Target, a DUF4258 domain-containing protein from Sphingomonadaceae (possibly a single domain of it): MIGTHYAVNAPMTNHALCRQQQRSIPQAVIDALLDFGERRPAGDGAESVYFTKRTWRRFASYVGVAVKGFERYRSCYVIEARDGTIVTAAFRH

Starting binder, a nanobody (VHH) of 118 residues: QVQLVEYGGGSVQAGGYLRLSCVASGSISSLRYMGWYRQAPGKERELVASIRSNGYTYYADSVKGRFTISRDNAKNTVYLQMNSLKPEDTAVYYCAAIPRLGTNVKYWGQGTQVTVSS

Modelled complex:
Amino acid sequence: MIGTHYAVNAPMTNHALCRQQQRSIPQAVIDALLDFGERRPAGDGAESVYFTKRTWRRFASYVGVAVKGFERYRSCYVIEARDGTIVTAAFRH
Amino acid sequence: QVQLVEYGGGSVQAGGYLRLSCVASGSISSLRYMGWYRQAPGKERELVASIRSNGYTYYADSVKGRFTISRDNAKNTVYLQMNSLKPEDTAVYYCAAIPRLGTNVKYWGQGTQVTVSS
């Protein structure tokens, strides 16, 4: 059966990379985004929630020096459905 | 663990008003999302209004301008003020919540009946 080993050496798909990114984003970052983030429509009543320079500054003011542990997540965003469901958490490019 | 109990349902004439409340066991500050849903007989449950922990709100188009959602952290309570009620608003109203660590609704109340007569 020729296809049984193809996954061992295959490059990771874009879908698998997106799921891996979602697992690497701490809940505390998602909470910070939902509390401080800028919101934009994303279709079907969903919204994209992300940091701007201004909203990051507000978050940084709130948490103080602890923000140093969050800097690598500054480019994160979430997609929140209208019922509050988090459907995506990822990094912007 | 959070329990939600709805109060304030009842019967009113069209054009009237009601105020629903949803009392949470434990602090509502641990809930990042609270919403009011309704379900009329033979219909699917629909989102009516929601509020996030930072005060951000959503309203369905059918209730916008007539209904107001609010929260009172001191009383562990979320309210739905329903003005200018219509027969189409007749339904069982449910409170729902998402905890800060949750990705979707985790807690539901048992519901309260709202009946609007013409």

The site on the target comprises helix residues Gln27, Asp31, Leu34 and Asp35, strand residues Arg39, Glu47 and Glu80, and a loop from Ala81 to Ile86. It is rich in acidic side chains, and the binder meets it with all three CDR loops and framework residue Leu47. Numbering runs sequentially along each chain and follows no antibody scheme.

All structures and binding effects described here are computed predictions, and none has been measured. Each mutant is made from, and compared with, the best design so far, called the incumbent.

## Mutant 1: position 101

The edit is leucine 101 to arginine, in CDR3, where the leucine packs against the target's Gln27. Predicted binding is flat relative to the starting design, which remains the incumbent.

Arg101 forms salt bridges with the target's Asp31 and Asp35, and the binder's Arg52 gains one with Glu47. However, the binder's Tyr33, Ser53 and Asn54 lose hydrogen bonds to Asp83, Asp35 and Leu34, respectively. The gains and losses plausibly cancel.

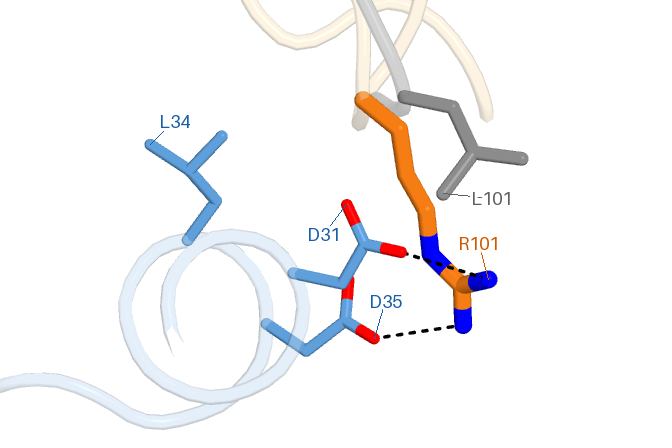
Leucine 101 to arginine near target Asp31, Leu34 and Asp35, with the old binder laid onto the new pose, the old side chain gray, the new one orange and target residues blue. Throughout, dashed lines are the polar contacts of just the one model drawn; only those that persist from model to model count as bonds in the text.

## Mutant 2: position 33

The edit is tyrosine 33 to phenylalanine, in CDR1. The tyrosine packs on the target's Asp83 and Gly84 and hydrogen-bonds to the Asp83 backbone. With this edit, the modelled hold of the binder on the target tightens, and the mutant becomes the incumbent.

Phe33 keeps the packing and gives up the hydrogen bond. The ring appears to be what counts, and the hydroxyl's bond may not have repaid the cost of removing it from water.

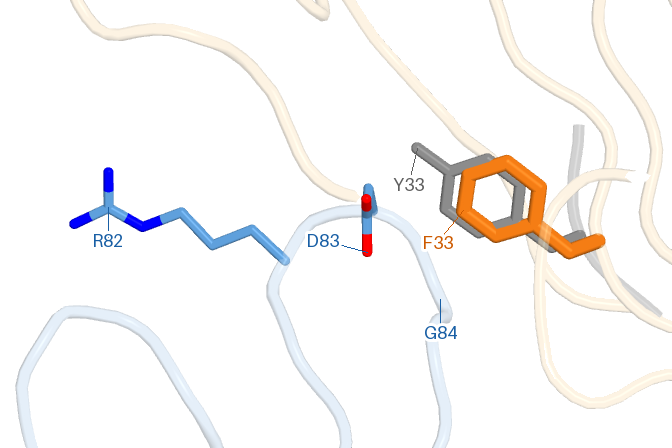
Tyrosine 33 to phenylalanine, with target Arg82, Asp83 and Gly84.

## Mutant 3: position 101

The edit is leucine 101 to glycine, removing the CDR3 side chain that rests on the target's Gln27. As far as binding the target goes, it is predicted to be beneficial. The new incumbent carries Phe33 and Gly101.

Gly101 only grazes the target's Gln27 and Asp31, so added contact does not explain the gain. Glycine allows backbone angles that other residues disfavor, which may help the loop settle against the helix.

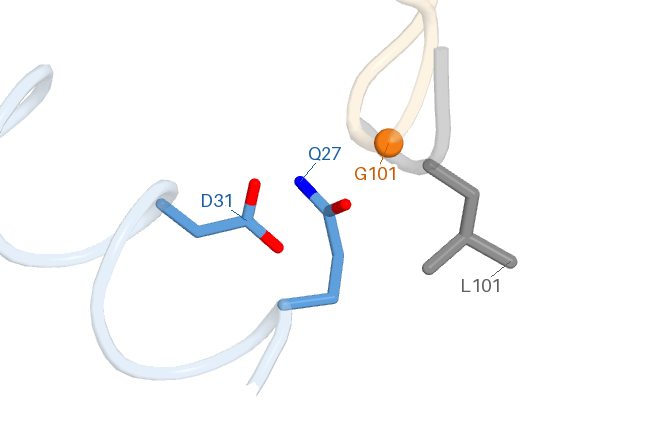
Leucine 101 to glycine, with target Gln27 and Asp31.

## Mutant 4: positions 58 and 101

The edits are tyrosine 58 to leucine, in CDR2, and glycine 101 to valine, in CDR3. The tyrosine packs on the target's Arg82, while the glycine lies at the edge of Gln27 and Asp31. In the modelled complex, the pair is an affinity-neutral change, and neither edit is kept.

Leu58 makes only slight contact with the target's Glu47 and Arg82, as does Val101 with Gln27. The binder's Arg52 gains a hydrogen bond to the Arg82 backbone, and the backbone of its Arg100 gains one to Gln27. These may offset the reduced packing, though the edits cannot be judged separately. Glycine is evidently not the only workable residue at 101.

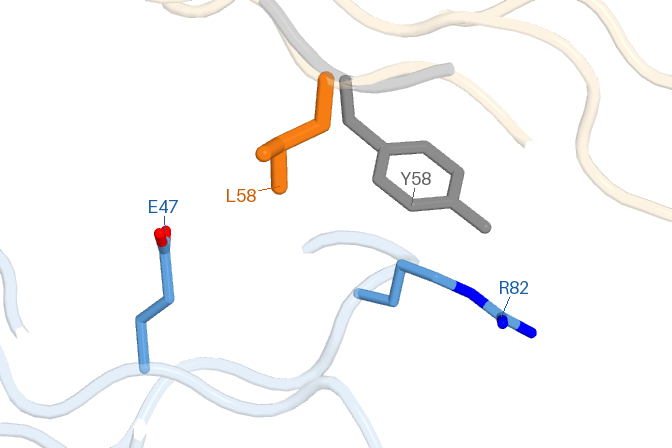
Tyrosine 58 to leucine, with target Glu47 and Arg82.

## Mutant 5: position 28

The edit is isoleucine 28 to leucine, at a CDR1 position with no lasting contact with the target. Computed binding stays level with the incumbent's, and the edit is set aside.

Leu28 also stays clear of the target. An exchange of hydrophobic isomers outside the interface probably changes little that the target encounters.

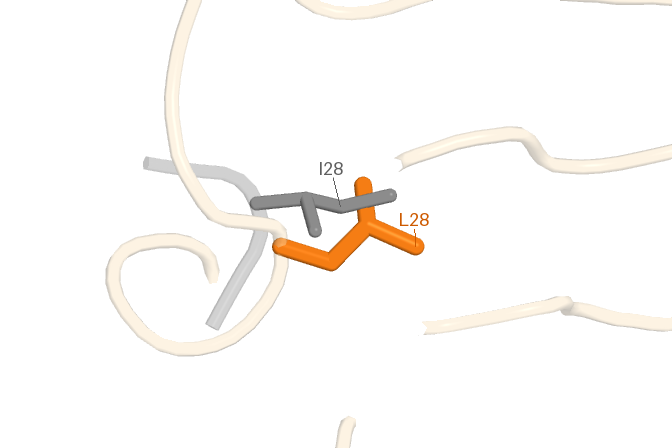
Isoleucine 28 to leucine, with no target residue near enough to draw.

## Mutant 6: position 58

The edit is tyrosine 58 to phenylalanine, which takes the hydroxyl off the CDR2 ring lying against the target's Arg82. The binder's predicted hold is essentially unchanged, and the incumbent stands.

Phe58 packs on Arg82 as the tyrosine does, suggesting that the hydroxyl contributes little.

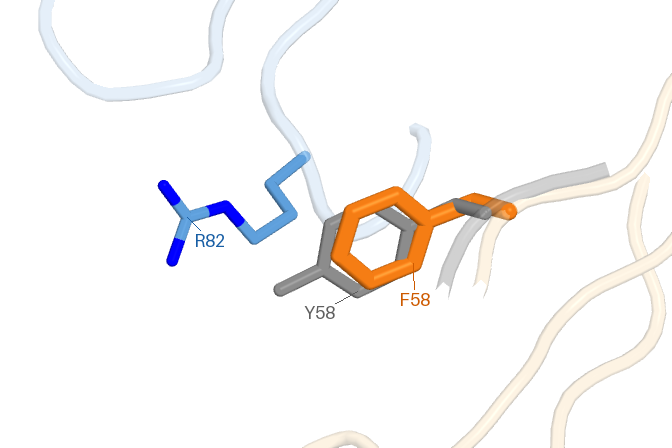
Tyrosine 58 to phenylalanine, with target Arg82.

## Mutant 7: position 32

The edit is arginine 32 to lysine, in CDR1. The arginine packs on the target's Leu34 and Ile86, forms a salt bridge with Glu80 and hydrogen-bonds to the Gly84 backbone. For predicted binding, the edit is strongly detrimental, and it is discarded.

The mutant cannot be placed reliably on the target, so no new contacts can be described. Positive charge alone seems insufficient. Arginine's broad, flat guanidinium group can donate hydrogen bonds in several directions while packing against hydrophobic neighbors, which lysine's compact amine is less able to do.

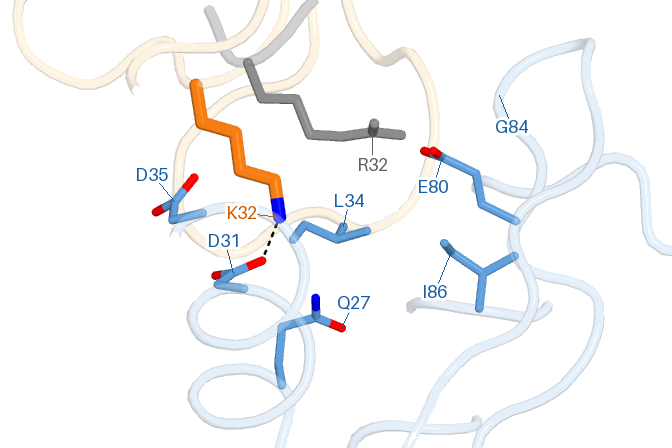
Arginine 32 to lysine, with target residues including Leu34, Glu80, Gly84 and Ile86.

## Mutant 8: position 56

The edit is tyrosine 56 to tryptophan, in CDR2. The tyrosine packs on the target's Arg39 and Glu47 and hydrogen-bonds to the latter. The variant is predicted to reduce affinity and is not kept.

Trp56 still packs on Glu47 but loses both the hydrogen bond and the contact with Arg39. The binder's Asn54 also loses its bond to the Asp35 backbone, although Arg52 gains packing on Glu80. Tyrosine's shape and hydroxyl seem to suit this charged pair better than the bulkier indole does.

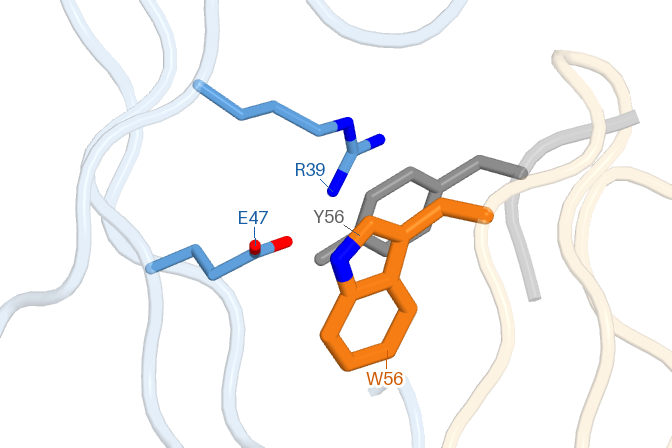
Tyrosine 56 to tryptophan, with target Arg39 and Glu47.

## Mutant 9: position 103

The edit is threonine 103 to alanine, in CDR3, where the binder's backbone hydrogen-bonds to that of the target's Ile86. Predicted binding is flat against the incumbent, which retains its threonine.

Ala103 makes the same bond. Because the contact runs through the main chain, trimming the side chain apparently costs little.

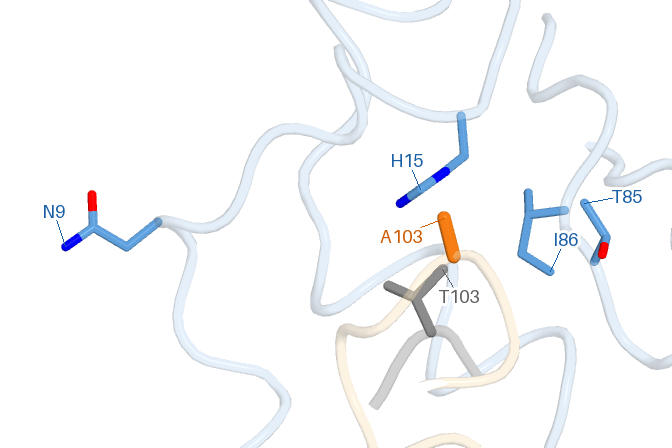
Threonine 103 to alanine, with target Asn9, His15, Thr85 and Ile86.

## Mutant 10: positions 32 and 53

The edits are arginine 32 to tyrosine, in CDR1, and serine 53 to aspartate, in CDR2. The arginine engages the target's Leu34, Glu80, Gly84 and Ile86, and the serine hydrogen-bonds to Asp35. With both edits, the modelled hold loosens greatly, and the incumbent stays.

No dependable bound arrangement emerges. The pair removes a positive charge from beside Glu80 and puts a negative one where it could repel Asp35. Either could hurt on this acidic surface, and the mutant does not separate them.

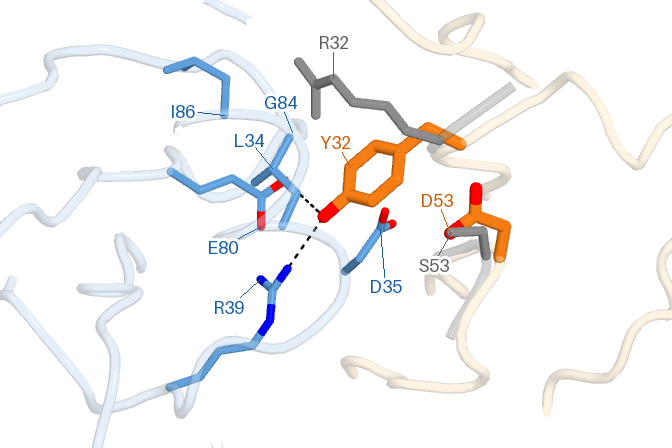
Arginine 32 to tyrosine and serine 53 to aspartate, with target Leu34, Asp35, Arg39, Glu80, Gly84 and Ile86.

## Mutant 11: positions 28 and 34

The edits are isoleucine 28 to leucine and methionine 34 to valine, both in the binder's CDR1. Neither original residue is in steady contact with the target. Together they are beneficial for predicted binding, and the new incumbent carries Leu28, Phe33, Val34 and Gly101.

The new residues are also out of contact, so the interface offers no explanation. Since Leu28 alone is neutral in mutant 5, the gain points to Val34, by itself or in concert with Leu28. This position usually faces the nanobody core, where valine might help to seat the neighboring Arg32 and Phe33.

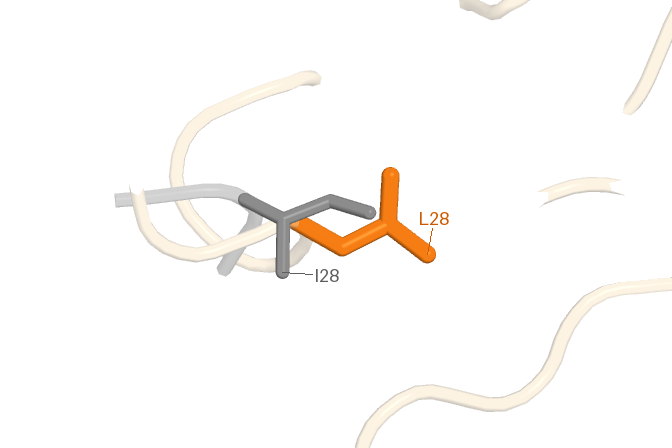
Isoleucine 28 to leucine, with no target residue within drawing range.

## Mutant 12: positions 100 and 101

The edits are arginine 100 to asparagine and glycine 101 to tyrosine, both in CDR3. The arginine forms a salt bridge with the target's Asp35, and the glycine skims Gln27 and Asp31. The variant sharply reduces computed affinity and is dropped.

The binder shifts on the target. Asn100 scarcely reaches the target's Leu34, while Tyr101 packs on Asp31 and Asp35 and hydrogen-bonds to Asp35. Despite some new contacts elsewhere, the binder's Asn54 loses its bonds to the helix backbone and Tyr56 leaves Arg39. The missing salt bridge, the added bulk or both may be responsible.

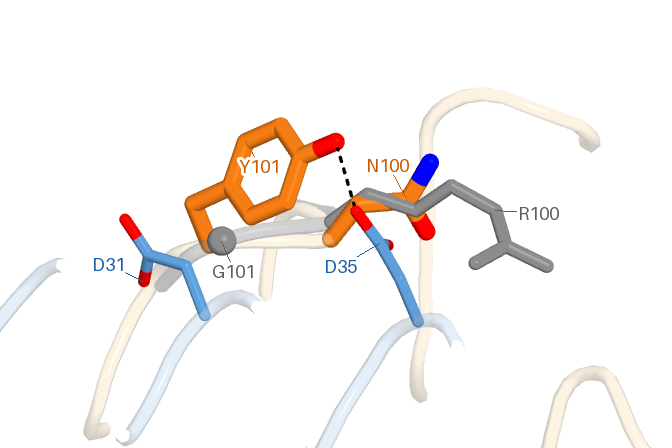
Arginine 100 to asparagine and glycine 101 to tyrosine near target Asp31 and Asp35, with the old binder laid onto the new pose.

## Mutant 13: position 98

The edit is isoleucine 98 to valine, shortening a CDR3 side chain that packs on the target's Gly84. Predicted binding is far down relative to the incumbent, so the isoleucine stays.

Val98 only brushes the target's Asp83 and Gly84. Glycine has no side chain to meet the binder halfway, so isoleucine's extra carbon is probably needed to reach the loop backbone and close the gap.

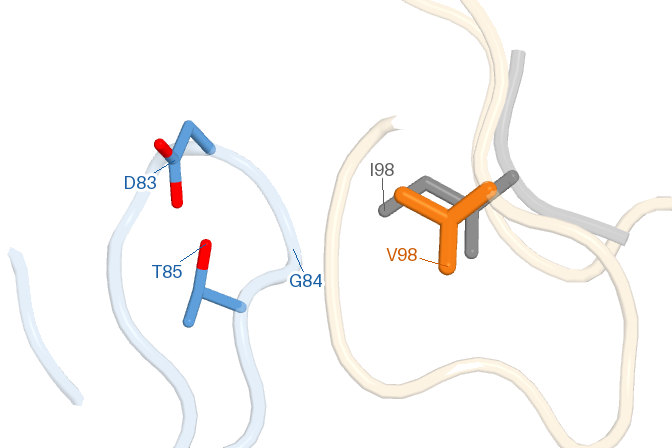
Isoleucine 98 to valine, with target Asp83, Gly84 and Thr85.

## Mutant 14: positions 32 and 56

The edits are arginine 32 to tyrosine, in CDR1, and tyrosine 56 to leucine, in CDR2. The arginine links the target's Glu80 and Gly84 while packing on Leu34 and Ile86. The tyrosine lies on Arg39 and Glu47, hydrogen-bonding to Glu47. With these edits, the predicted hold loosens, and neither is carried forward.

Tyr32 packs on the target's Leu34 and Glu80 and hydrogen-bonds to Arg39 and Glu80, but the salt bridge and the Gly84 and Ile86 contacts are gone. Leu56 keeps only the packing on Arg39. Either edit could account for the decline. Because the binder still docks with Tyr32, Asp53 may contribute to the larger loss in mutant 10, although the backgrounds differ.

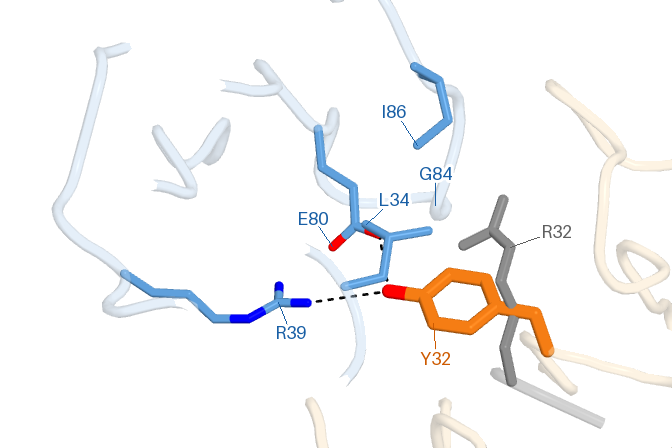
Arginine 32 to tyrosine, with target Leu34, Arg39, Glu80, Gly84 and Ile86.

## Mutant 15: position 102

The edit is glycine 102 to serine, at a CDR3 position in glancing contact with the target's Ile86. As far as modelled binding goes, it is neutral, and the incumbent is retained.

Ser102 touches Ile86 just as lightly, and the binder's Asn54 gains packing on Asp35. There seems to be room for a small side chain but little for it to do.

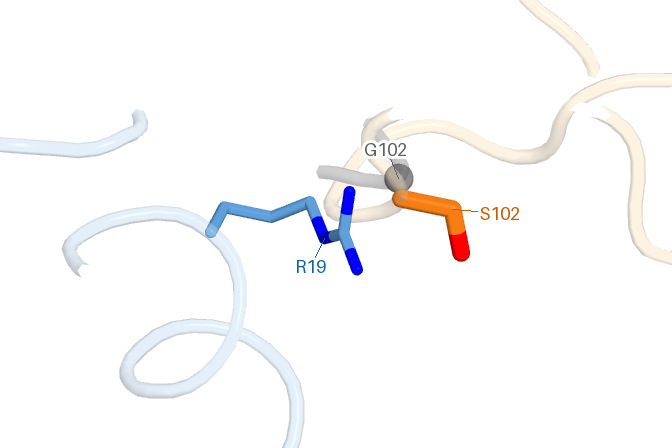
Glycine 102 to serine near target Arg19, with the old binder laid onto the new pose.

## Mutant 16: position 58

The edit is tyrosine 58 to serine, removing the CDR2 ring that packs on the target's Arg82. The change is predicted to be affinity-neutral and is not adopted.

Ser58 has no persistent contact with the target, while the binder's Leu47 gains packing on Asp83. Taken with the phenylalanine and leucine variants, this suggests that packing from position 58 is dispensable or easily replaced.

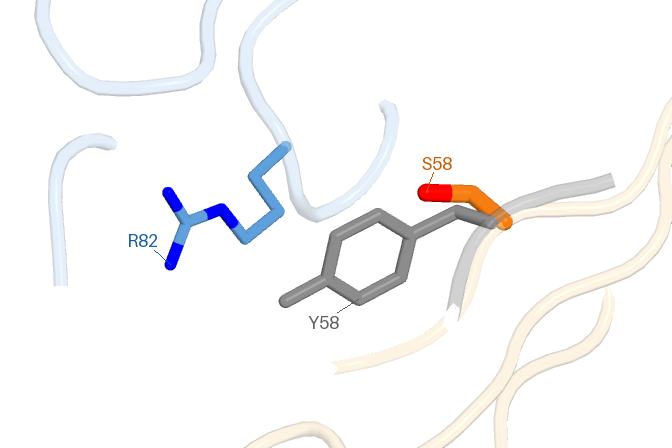
Tyrosine 58 to serine, with target Arg82.

## The resulting design

The best design overall is mutant 11, which combines isoleucine 28 to leucine, tyrosine 33 to phenylalanine, methionine 34 to valine and leucine 101 to glycine. It is predicted to bind far better than the starting design, and its interface is modelled with confidence.

Final sequence: QVQLVEYGGGSVQAGGYLRLSCVASGSLSSLRFVGWYRQAPGKERELVASIRSNGYTYYADSVKGRFTISRDNAKNTVYLQMNSLKPEDTAVYYCAAIPRGGTNVKYWGQGTQVTVSS

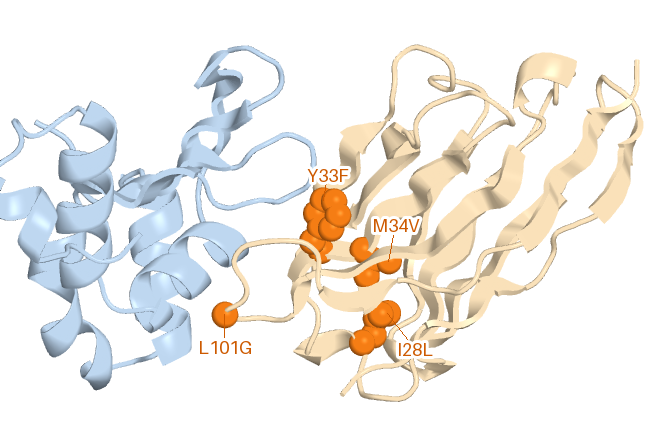
The whole final complex, with the target pale blue, the binder pale orange and the side chains that differ from the start as orange spheres.

## What the target wants from a binder

The predictions favor an interface built on the binder's Arg32, Ile98 and Tyr56. Position 32 calls for arginine, to pair with the target's Glu80 and reach the Gly84 backbone. Position 98 calls for a hydrophobic side chain long enough to pack on Gly84, and position 56 for a ring that spans Arg39 and Glu47 with a hydroxyl for Glu47. Phenylalanine is preferred to tyrosine at 33 and glycine to leucine at 101, with Val34 and Leu28 together helping from outside the interface.

The binder's Arg100, paired with Asp35, looks worth keeping, although it is never changed alone. Its Arg52 pairs with Glu80 despite lying near the like-charged Arg39, Asn54 bonds to the helix backbone, and Leu47 and Asn104 pack on the target's loop, but none of these four is tested. Binder positions 58, 102 and 103 tolerate the replacements tried.

The predictions disfavor lysine at 32, valine at 98 and tryptophan at 56. On the weaker evidence of paired edits, they also argue against tyrosine at 32, an acid at 53, leucine at 56, and asparagine at 100 combined with tyrosine at 101. Across the series, predicted gains come from small adjustments that preserve the central contacts, whereas new salt bridges bring no net benefit when hydrogen bonds are lost elsewhere.